Designing a minibinder against an Aliagarivorans alpha/beta hydrolase

The target is an alpha/beta hydrolase from Aliagarivorans, possibly a single domain of it: MLESLVLESQLPADSAVICLHGLGAAPQDVAPIAKFLSPGLPNTRFIFPAAPYRRVTANGGYEMRAWYDILRFEPQRELNHQHIEQISQTVRELIVQQRKQGIDKVVLAGFSQGGAIAYQTALSHPELLAGLVVMSSYVPSELSRFDSSKPLPTLIQHGSLDDVVAPALADHAKQHLEALGLQPELELYPISHTIGHQQIKSLERWLEATLGSPSI

Starting binder: MVEAYTEERDGKLTAIIRTDEYYLEVADIVKVEEDEDNVYFYKRPPGSKRLTSVVQVNKKTGELYYRFPY

In silico complex, binder last:
Amino acid sequence: MLESLVLESQLPADSAVICLHGLGAAPQDVAPIAKFLSPGLPNTRFIFPAAPYRRVTANGGYEMRAWYDILRFEPQRELNHQHIEQISQTVRELIVQQRKQGIDKVVLAGFSQGGAIAYQTALSHPELLAGLVVMSSYVPSELSRFDSSKPLPTLIQHGSLDDVVAPALADHAKQHLEALGLQPELELYPISHTIGHQQIKSLERWLEATLGSPSI
Amino acid sequence: MVEAYTEERDGKLTAIIRTDEYYLEVADIVKVEEDEDNVYFYKRPPGSKRLTSVVQVNKKTGELYYRFPY
């Protein structure tokens, strides 16, 4: 039951992008990126689910939009994996709803905390997705099983100057996915914990290639 | 040429960003700051219960950055 902001396609939808925002943000913070992307993707619906409000232990118990609790940031992030699994199931249900409406090509995308959920969901259910996009994030848990017979096109984007989520975590994620038999693309940009202009242009090209050509 | 400013719409600020490459509107701006090179559009009050998201535009290049707190 995730409240969502939806940017409907200009033409009958045959694809969807579900984009998960970061900790403490809202759908309205990432939805403007769709305005860059939608002209080249006239058959693509963009969906921006809102994380539920929850207390975040590592942030003084402060209530904010959060996909999962973070128990501490130091010395390494300690995450509430029960929350991660529960939210991943909810996101999976949203993907299935799109497919039941006849939308067969769904890309799951996420930034930071939303990217961790995107990893968890996509790697647990790769058969449901046309692709995975993860921005400025990390893999939240190691998977012990993965069916490598199903390709999962994957784009990883990260700022090389990111002091919130260390860029080494993007390298680790790439290595992890490669060990599972995937061939993720990793892009590094000279930016901080940010989604930047050149990154967005690259994402547009990647989405167009992954979801098929624009209309004739 | 880069134009980056706000307009009031329904009692709220909307950022208007126009360059030779793109046109963008960002609703619900609460504060604007500017330095020599950039305009910064804040989507939530600085110093609130959580860090704010910022849309930043380079005035010379038109390069756009969405900065997030977490």

All structures and binding outcomes here come from computational prediction, and none has been measured experimentally.

Q: What do Arg44Phe, in a binder loop, and Leu64Val, in strand 7, do together?

A: The calculation strongly disfavors them. Arg44 only grazed target Gly24, while Leu64 lay against target Phe36 and shared a backbone hydrogen bond with His197. The mutant cannot be placed reliably, and the pairing leaves the responsible substitution uncertain. The starting design remains the current lead.

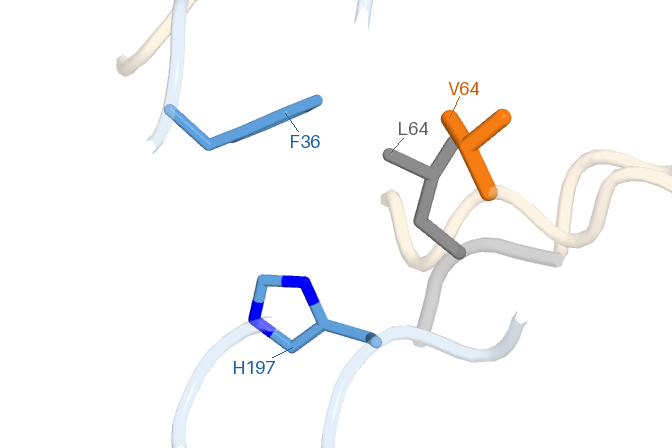
Leu64Val beside target Phe36 and His197, with the old side chain gray, the new one orange and target residues blue. Each close-up shows one of several predicted models, with close polar atoms joined by dashes; the text counts only contacts that most of the models share.

Q: How does Leu24Tyr, in binder strand 3, fare?

A: Predicted binding is reduced. Leu24 brushed target Pro32, Lys35 and Phe36. Tyrosine settles against Pro32, but binder Tyr66 loses target Ile33, suggesting that the ring disturbs its neighbors.

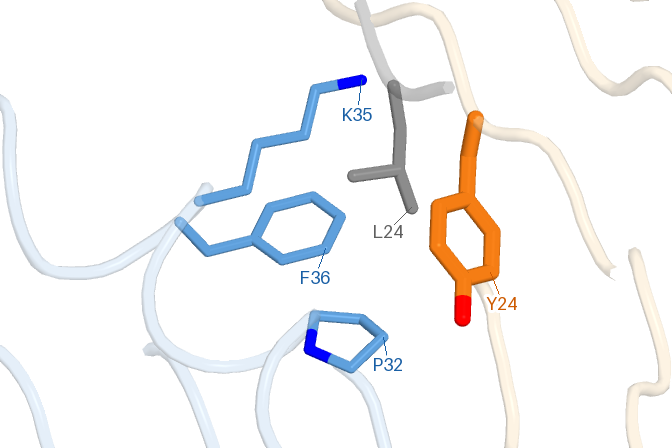
Leu24Tyr with target Pro32, Lys35 and Phe36.

Q: What about Glu21Tyr, in a binder loop?

A: It is expected to hurt badly, leaving no dependable binding arrangement. Glu21 made only light contact with target His197 and Lys201, though its negative charge may suit that neighborhood better than an aromatic ring.

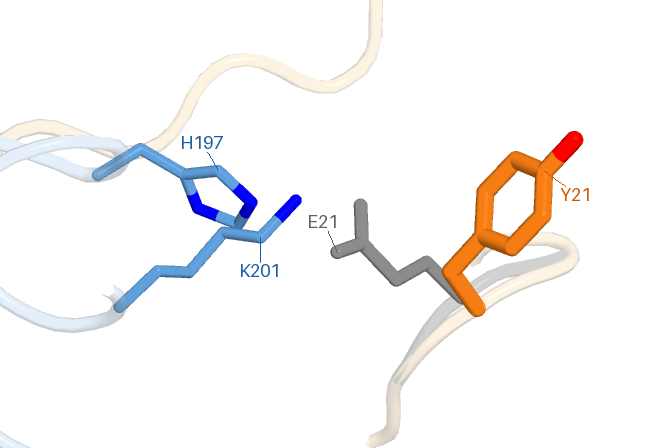
Glu21Tyr, laid onto the earlier design's pose, near target His197 and Lys201.

Q: What follows from Lys43Glu, in binder strand 5, with Phe68Tyr, in strand 7?

A: The modelled interface deteriorates severely. Lys43 skimmed target Gln28 and Asp29, and Phe68 nestled among target Asp29, Val30, Phe111 and Ile195. The mutant's position is uncertain. An acid near Asp29 or a hydroxyl in a largely nonpolar pocket could each be responsible.

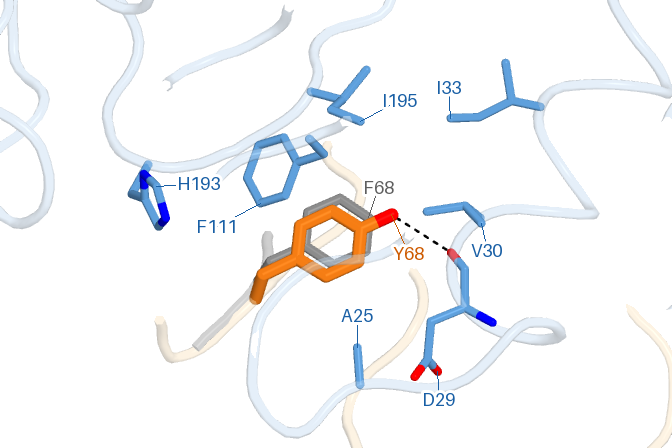
Phe68Tyr among target Asp29, Val30, Phe111 and Ile195.

Q: And Lys43Glu paired with Tyr65Leu, in binder strand 7?

A: This is expected to be a much weaker binder. Glu43 puts negative charge beside target Asp29, and Leu65 only skims target Ile191, Thr194 and Gly196, which tyrosine covered. Binder Lys49 and Arg50 gain salt bridges to target Glu63 and Asp29, respectively, but binder residues 66, 68 and 70 lose contacts. Either substitution may contribute.

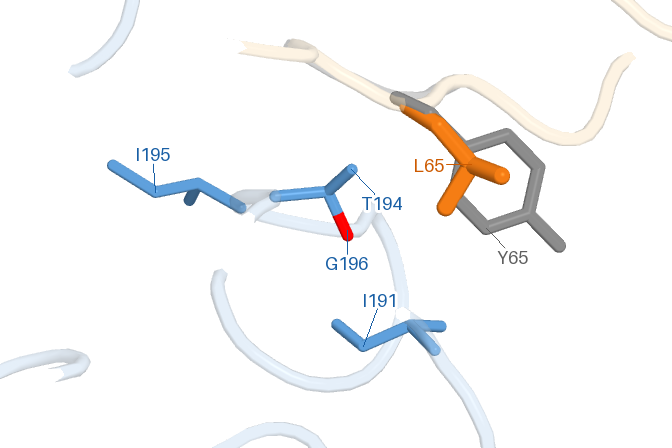
Tyr65Leu over target Ile191, Thr194 and Gly196.

Q: How do Leu64Ile and Tyr70Phe, at the binder's C-terminus, perform?

A: Predicted binding is greatly improved, and this becomes the current lead. Ile64 keeps leucine's contacts and adds packing and further hydrogen bonding with target His197. Phe70 gives up the hydrogen bond to target Asn59, but still rests on Leu23 and bonds through its backbone to Ser112 and His193. Isoleucine's preference for strands may help, but the credit cannot be divided.

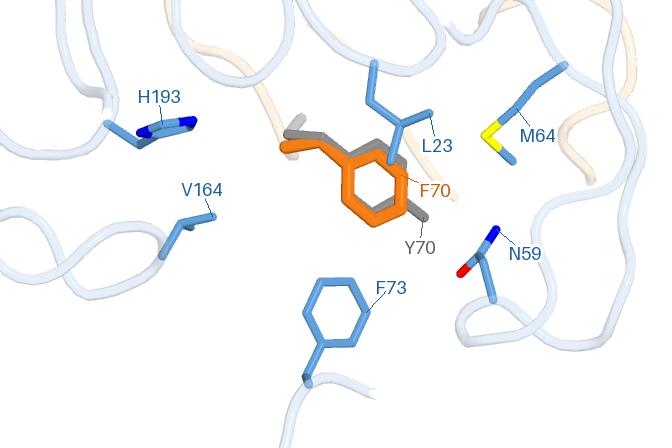
Tyr70Phe near target Leu23, Asn59 and His193.

Q: What does Tyr65Phe do in the binder?

A: The calculation disfavors it heavily. Both rings cover target Ile191, Thr194 and Gly196, and binder Leu24 even gains contact with target Phe36, so the contacts do not explain the drop.

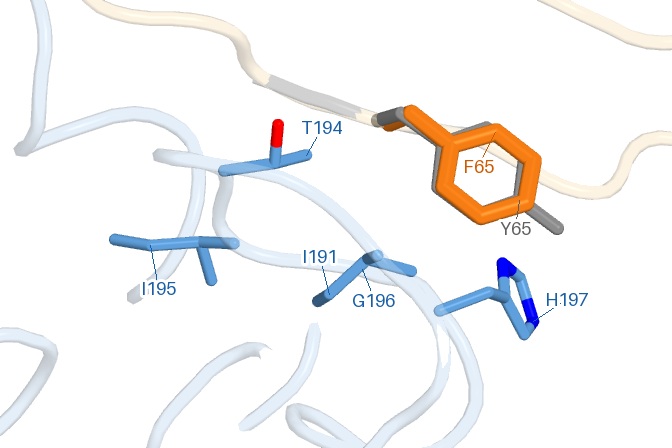
Tyr65Phe against target Ile191, Thr194 and Gly196.

Q: What comes of Pro46Lys, in a binder loop, with Glu63Met, in strand 7?

A: Predicted binding falls sharply, with no credible placement of the binder. Pro46 hardly reached target Tyr53 and Met64, whereas binder Glu63 leaned on target His197 and hydrogen-bonded to Gln198. Losing that polar contact or proline's rigidity could matter.

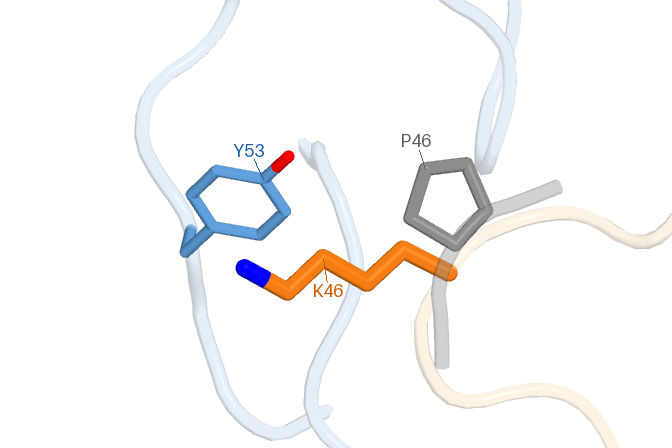
Pro46Lys near target Tyr53.

Q: How does the binder respond to Ile64Val?

A: It is expected to bind far more weakly, and no reliable complex emerges. Ile64 sat against target Phe36 and His197. Valine is shorter than both isoleucine and leucine, so it may fail to fill this space.

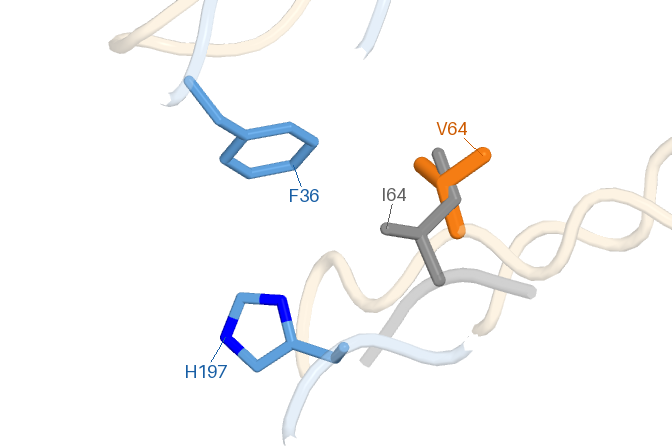
Ile64Val beside target Phe36 and His197.

Q: What happens with Leu24Trp in the binder?

A: The modelled interface deteriorates greatly, leaving the binding mode unresolved. Leu24 lightly met target Pro32 and Lys35. Together with the tyrosine result, this suggests little room for large rings beside that helix.

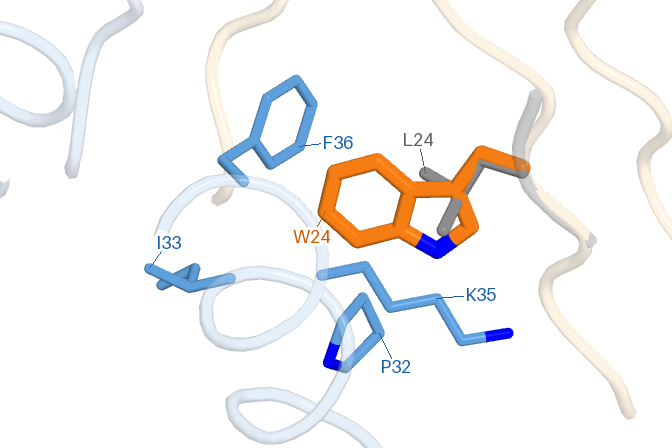
Leu24Trp, laid onto the earlier design's pose, near target Pro32, Lys35 and Phe36.

Q: What is the effect of Phe68Gly in the binder?

A: It is expected to hurt severely, and the mutant has no trustworthy position. Phe68 contacted target Phe111 and Ile195, with a backbone hydrogen bond to His193. Glycine probably empties the pocket and loosens the strand.

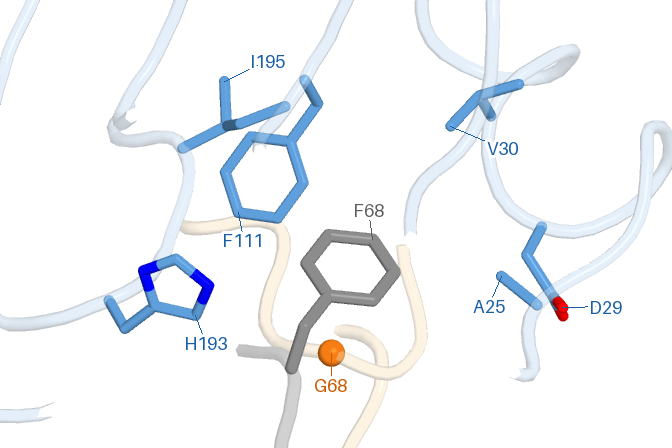
Phe68Gly among target Phe111, His193 and Ile195.

Q: How does Tyr66Leu, in binder strand 7, turn out?

A: The calculation favors it, making it the current lead. Leucine gives up tyrosine's packing against target Pro32, Ile33 and Ile200 but keeps the backbone hydrogen bond to Ile195. Binder Glu21 and Tyr22 gain contacts with target His197, and binder Phe68 with target Asp29. A smaller side chain may let the surrounding residues seat better.

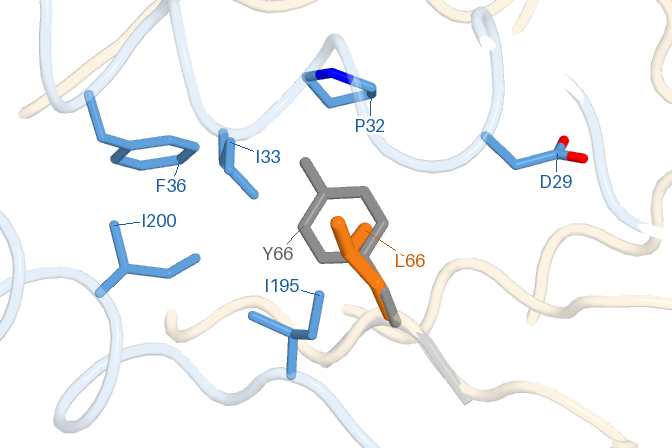
Tyr66Leu near target Pro32, Ile33, Ile195 and Ile200.

Q: What about Arg44Tyr together with Leu66Val?

A: Predicted binding is essentially unchanged, and neither is kept. Binder position 44 has no lasting target contact either way, and Val66 preserves the backbone bond to target Ile195. Binder Lys43 trades its salt bridge with target Asp29 for packing against Gln28 and Asp29, while binder Thr52 reaches target Ala25.

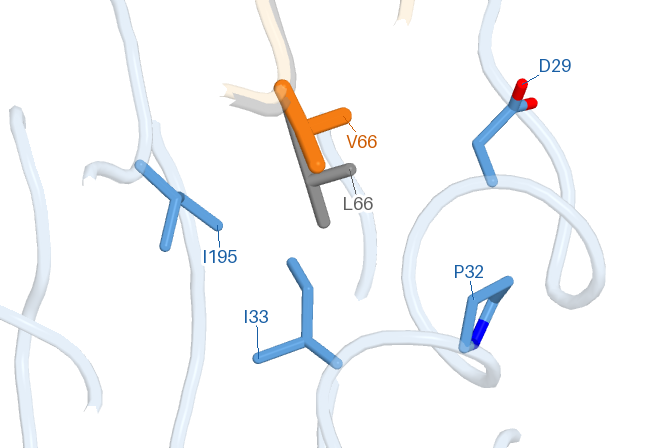
Leu66Val near target Pro32, Ile33 and Ile195.

Q: What does Ser48Glu, in a binder loop, do?

A: The calculation is about neutral, so serine stays. Ser48 had no persistent partner, and glutamate only grazes target Tyr62 and Met64, probably too lightly to matter.

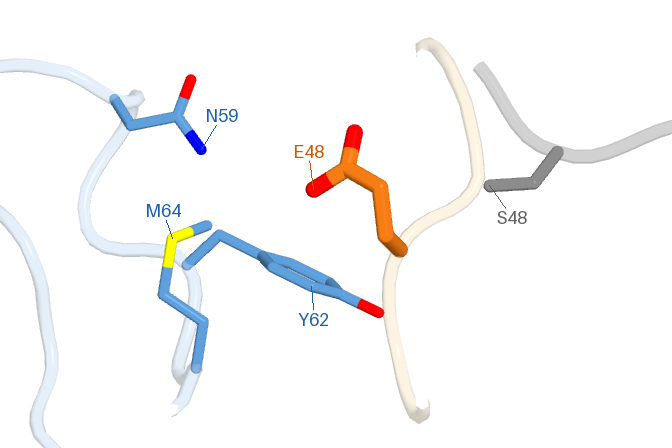
Ser48Glu near target Tyr62 and Met64, with the old binder laid onto the new pose.

Q: How does Tyr65Phe fare now that the binder carries Leu66?

A: Predicted binding stays about level, and tyrosine is retained. Either ring again covers target Ile191, Thr194 and Gly196. The contrast with the earlier result suggests that the hydroxyl's value depends on neighboring residues, though the contacts do not show why.

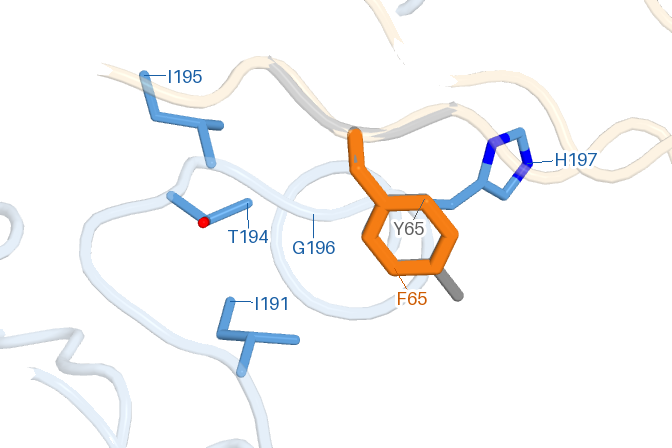
Tyr65Phe over target Ile191, Thr194 and Gly196.

Q: What results from Lys43Arg in the binder?

A: The modelled interface improves, and this becomes the current lead. Arginine keeps the salt bridge to target Asp29 while also lying against Gln28 and Asp29. Binder Thr52 and Ser53 gain hydrogen bonds to Asp29, and Thr52 meets target Ala25. The broad guanidinium group may help organize this polar cluster.

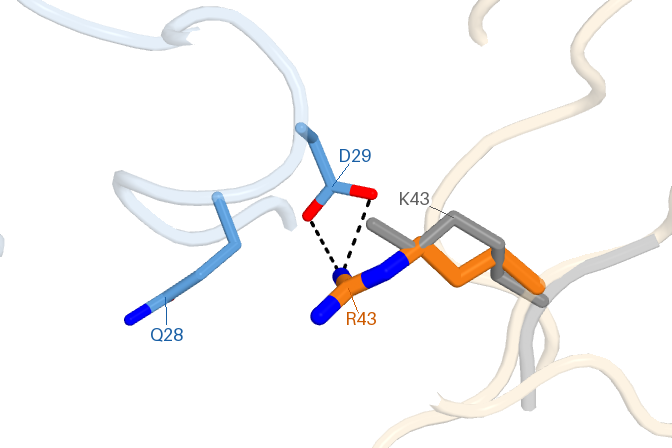
Lys43Arg beside target Gln28 and Asp29.

Q: What does Phe68Val do in the binder?

A: It is expected to be a far weaker binder. Phe68 touched target Ala25, Asp29, Val30, Phe111 and Ile195. Valine keeps only Phe111 and loses the backbone bond to His193. Binder Leu66 and Pro69 gain contacts while Arg43 and Thr52 lose some, suggesting a shift around an underfilled pocket.

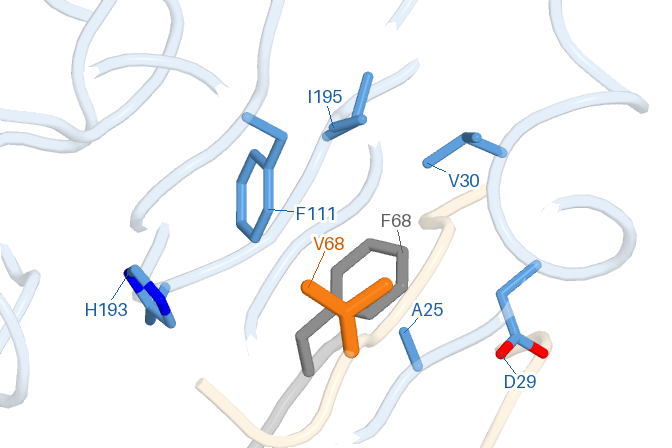
Phe68Val among target Ala25, Asp29, Val30, Phe111 and Ile195.

Q: Which design is best overall?

A: It carries Lys43Arg, Leu64Ile, Tyr66Leu and Tyr70Phe. Its interface is confidently modelled, and its predicted binding is far better than the starting design's.

Final binder: MVEAYTEERDGKLTAIIRTDEYYLEVADIVKVEEDEDNVYFYRRPPGSKRLTSVVQVNKKTGEIYLRFPF

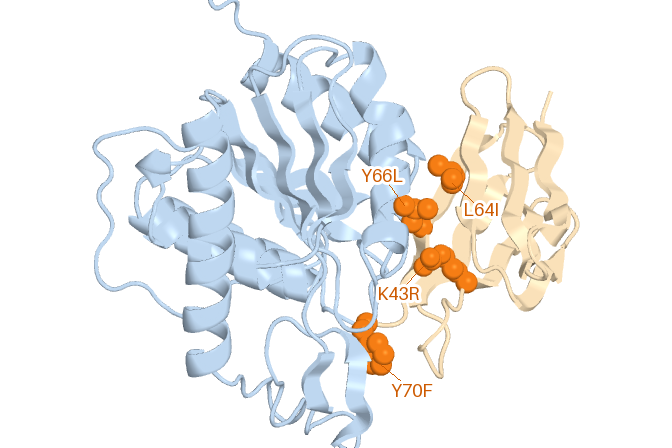
The final complex, with the target pale blue, the binder pale orange and side chains that differ from the start as orange spheres.

Q: What does this target want from a binder?

A: The predictions favor a strand that pairs with the target's backbone, with binder residues 64, 66 and 68 bonding to target His197, Ile195 and His193. Along it, they favor isoleucine at 64, an aromatic ring at 65 (most safely tyrosine), a modest aliphatic side chain at 66 and phenylalanine in the pocket at 68. Phenylalanine at 70 fits against target Leu23, though it was only introduced alongside Ile64.

Beside the strand, they favor arginine at binder position 43, joining Thr52 and Ser53 around target Asp29, and keeping binder Glu21 and Glu63 near target His197 and Gln198. They disfavor valine at 64, small residues at 68, large rings at 24 and tyrosine at 21. An acid at 43 also looks unwise, although it was never tried alone.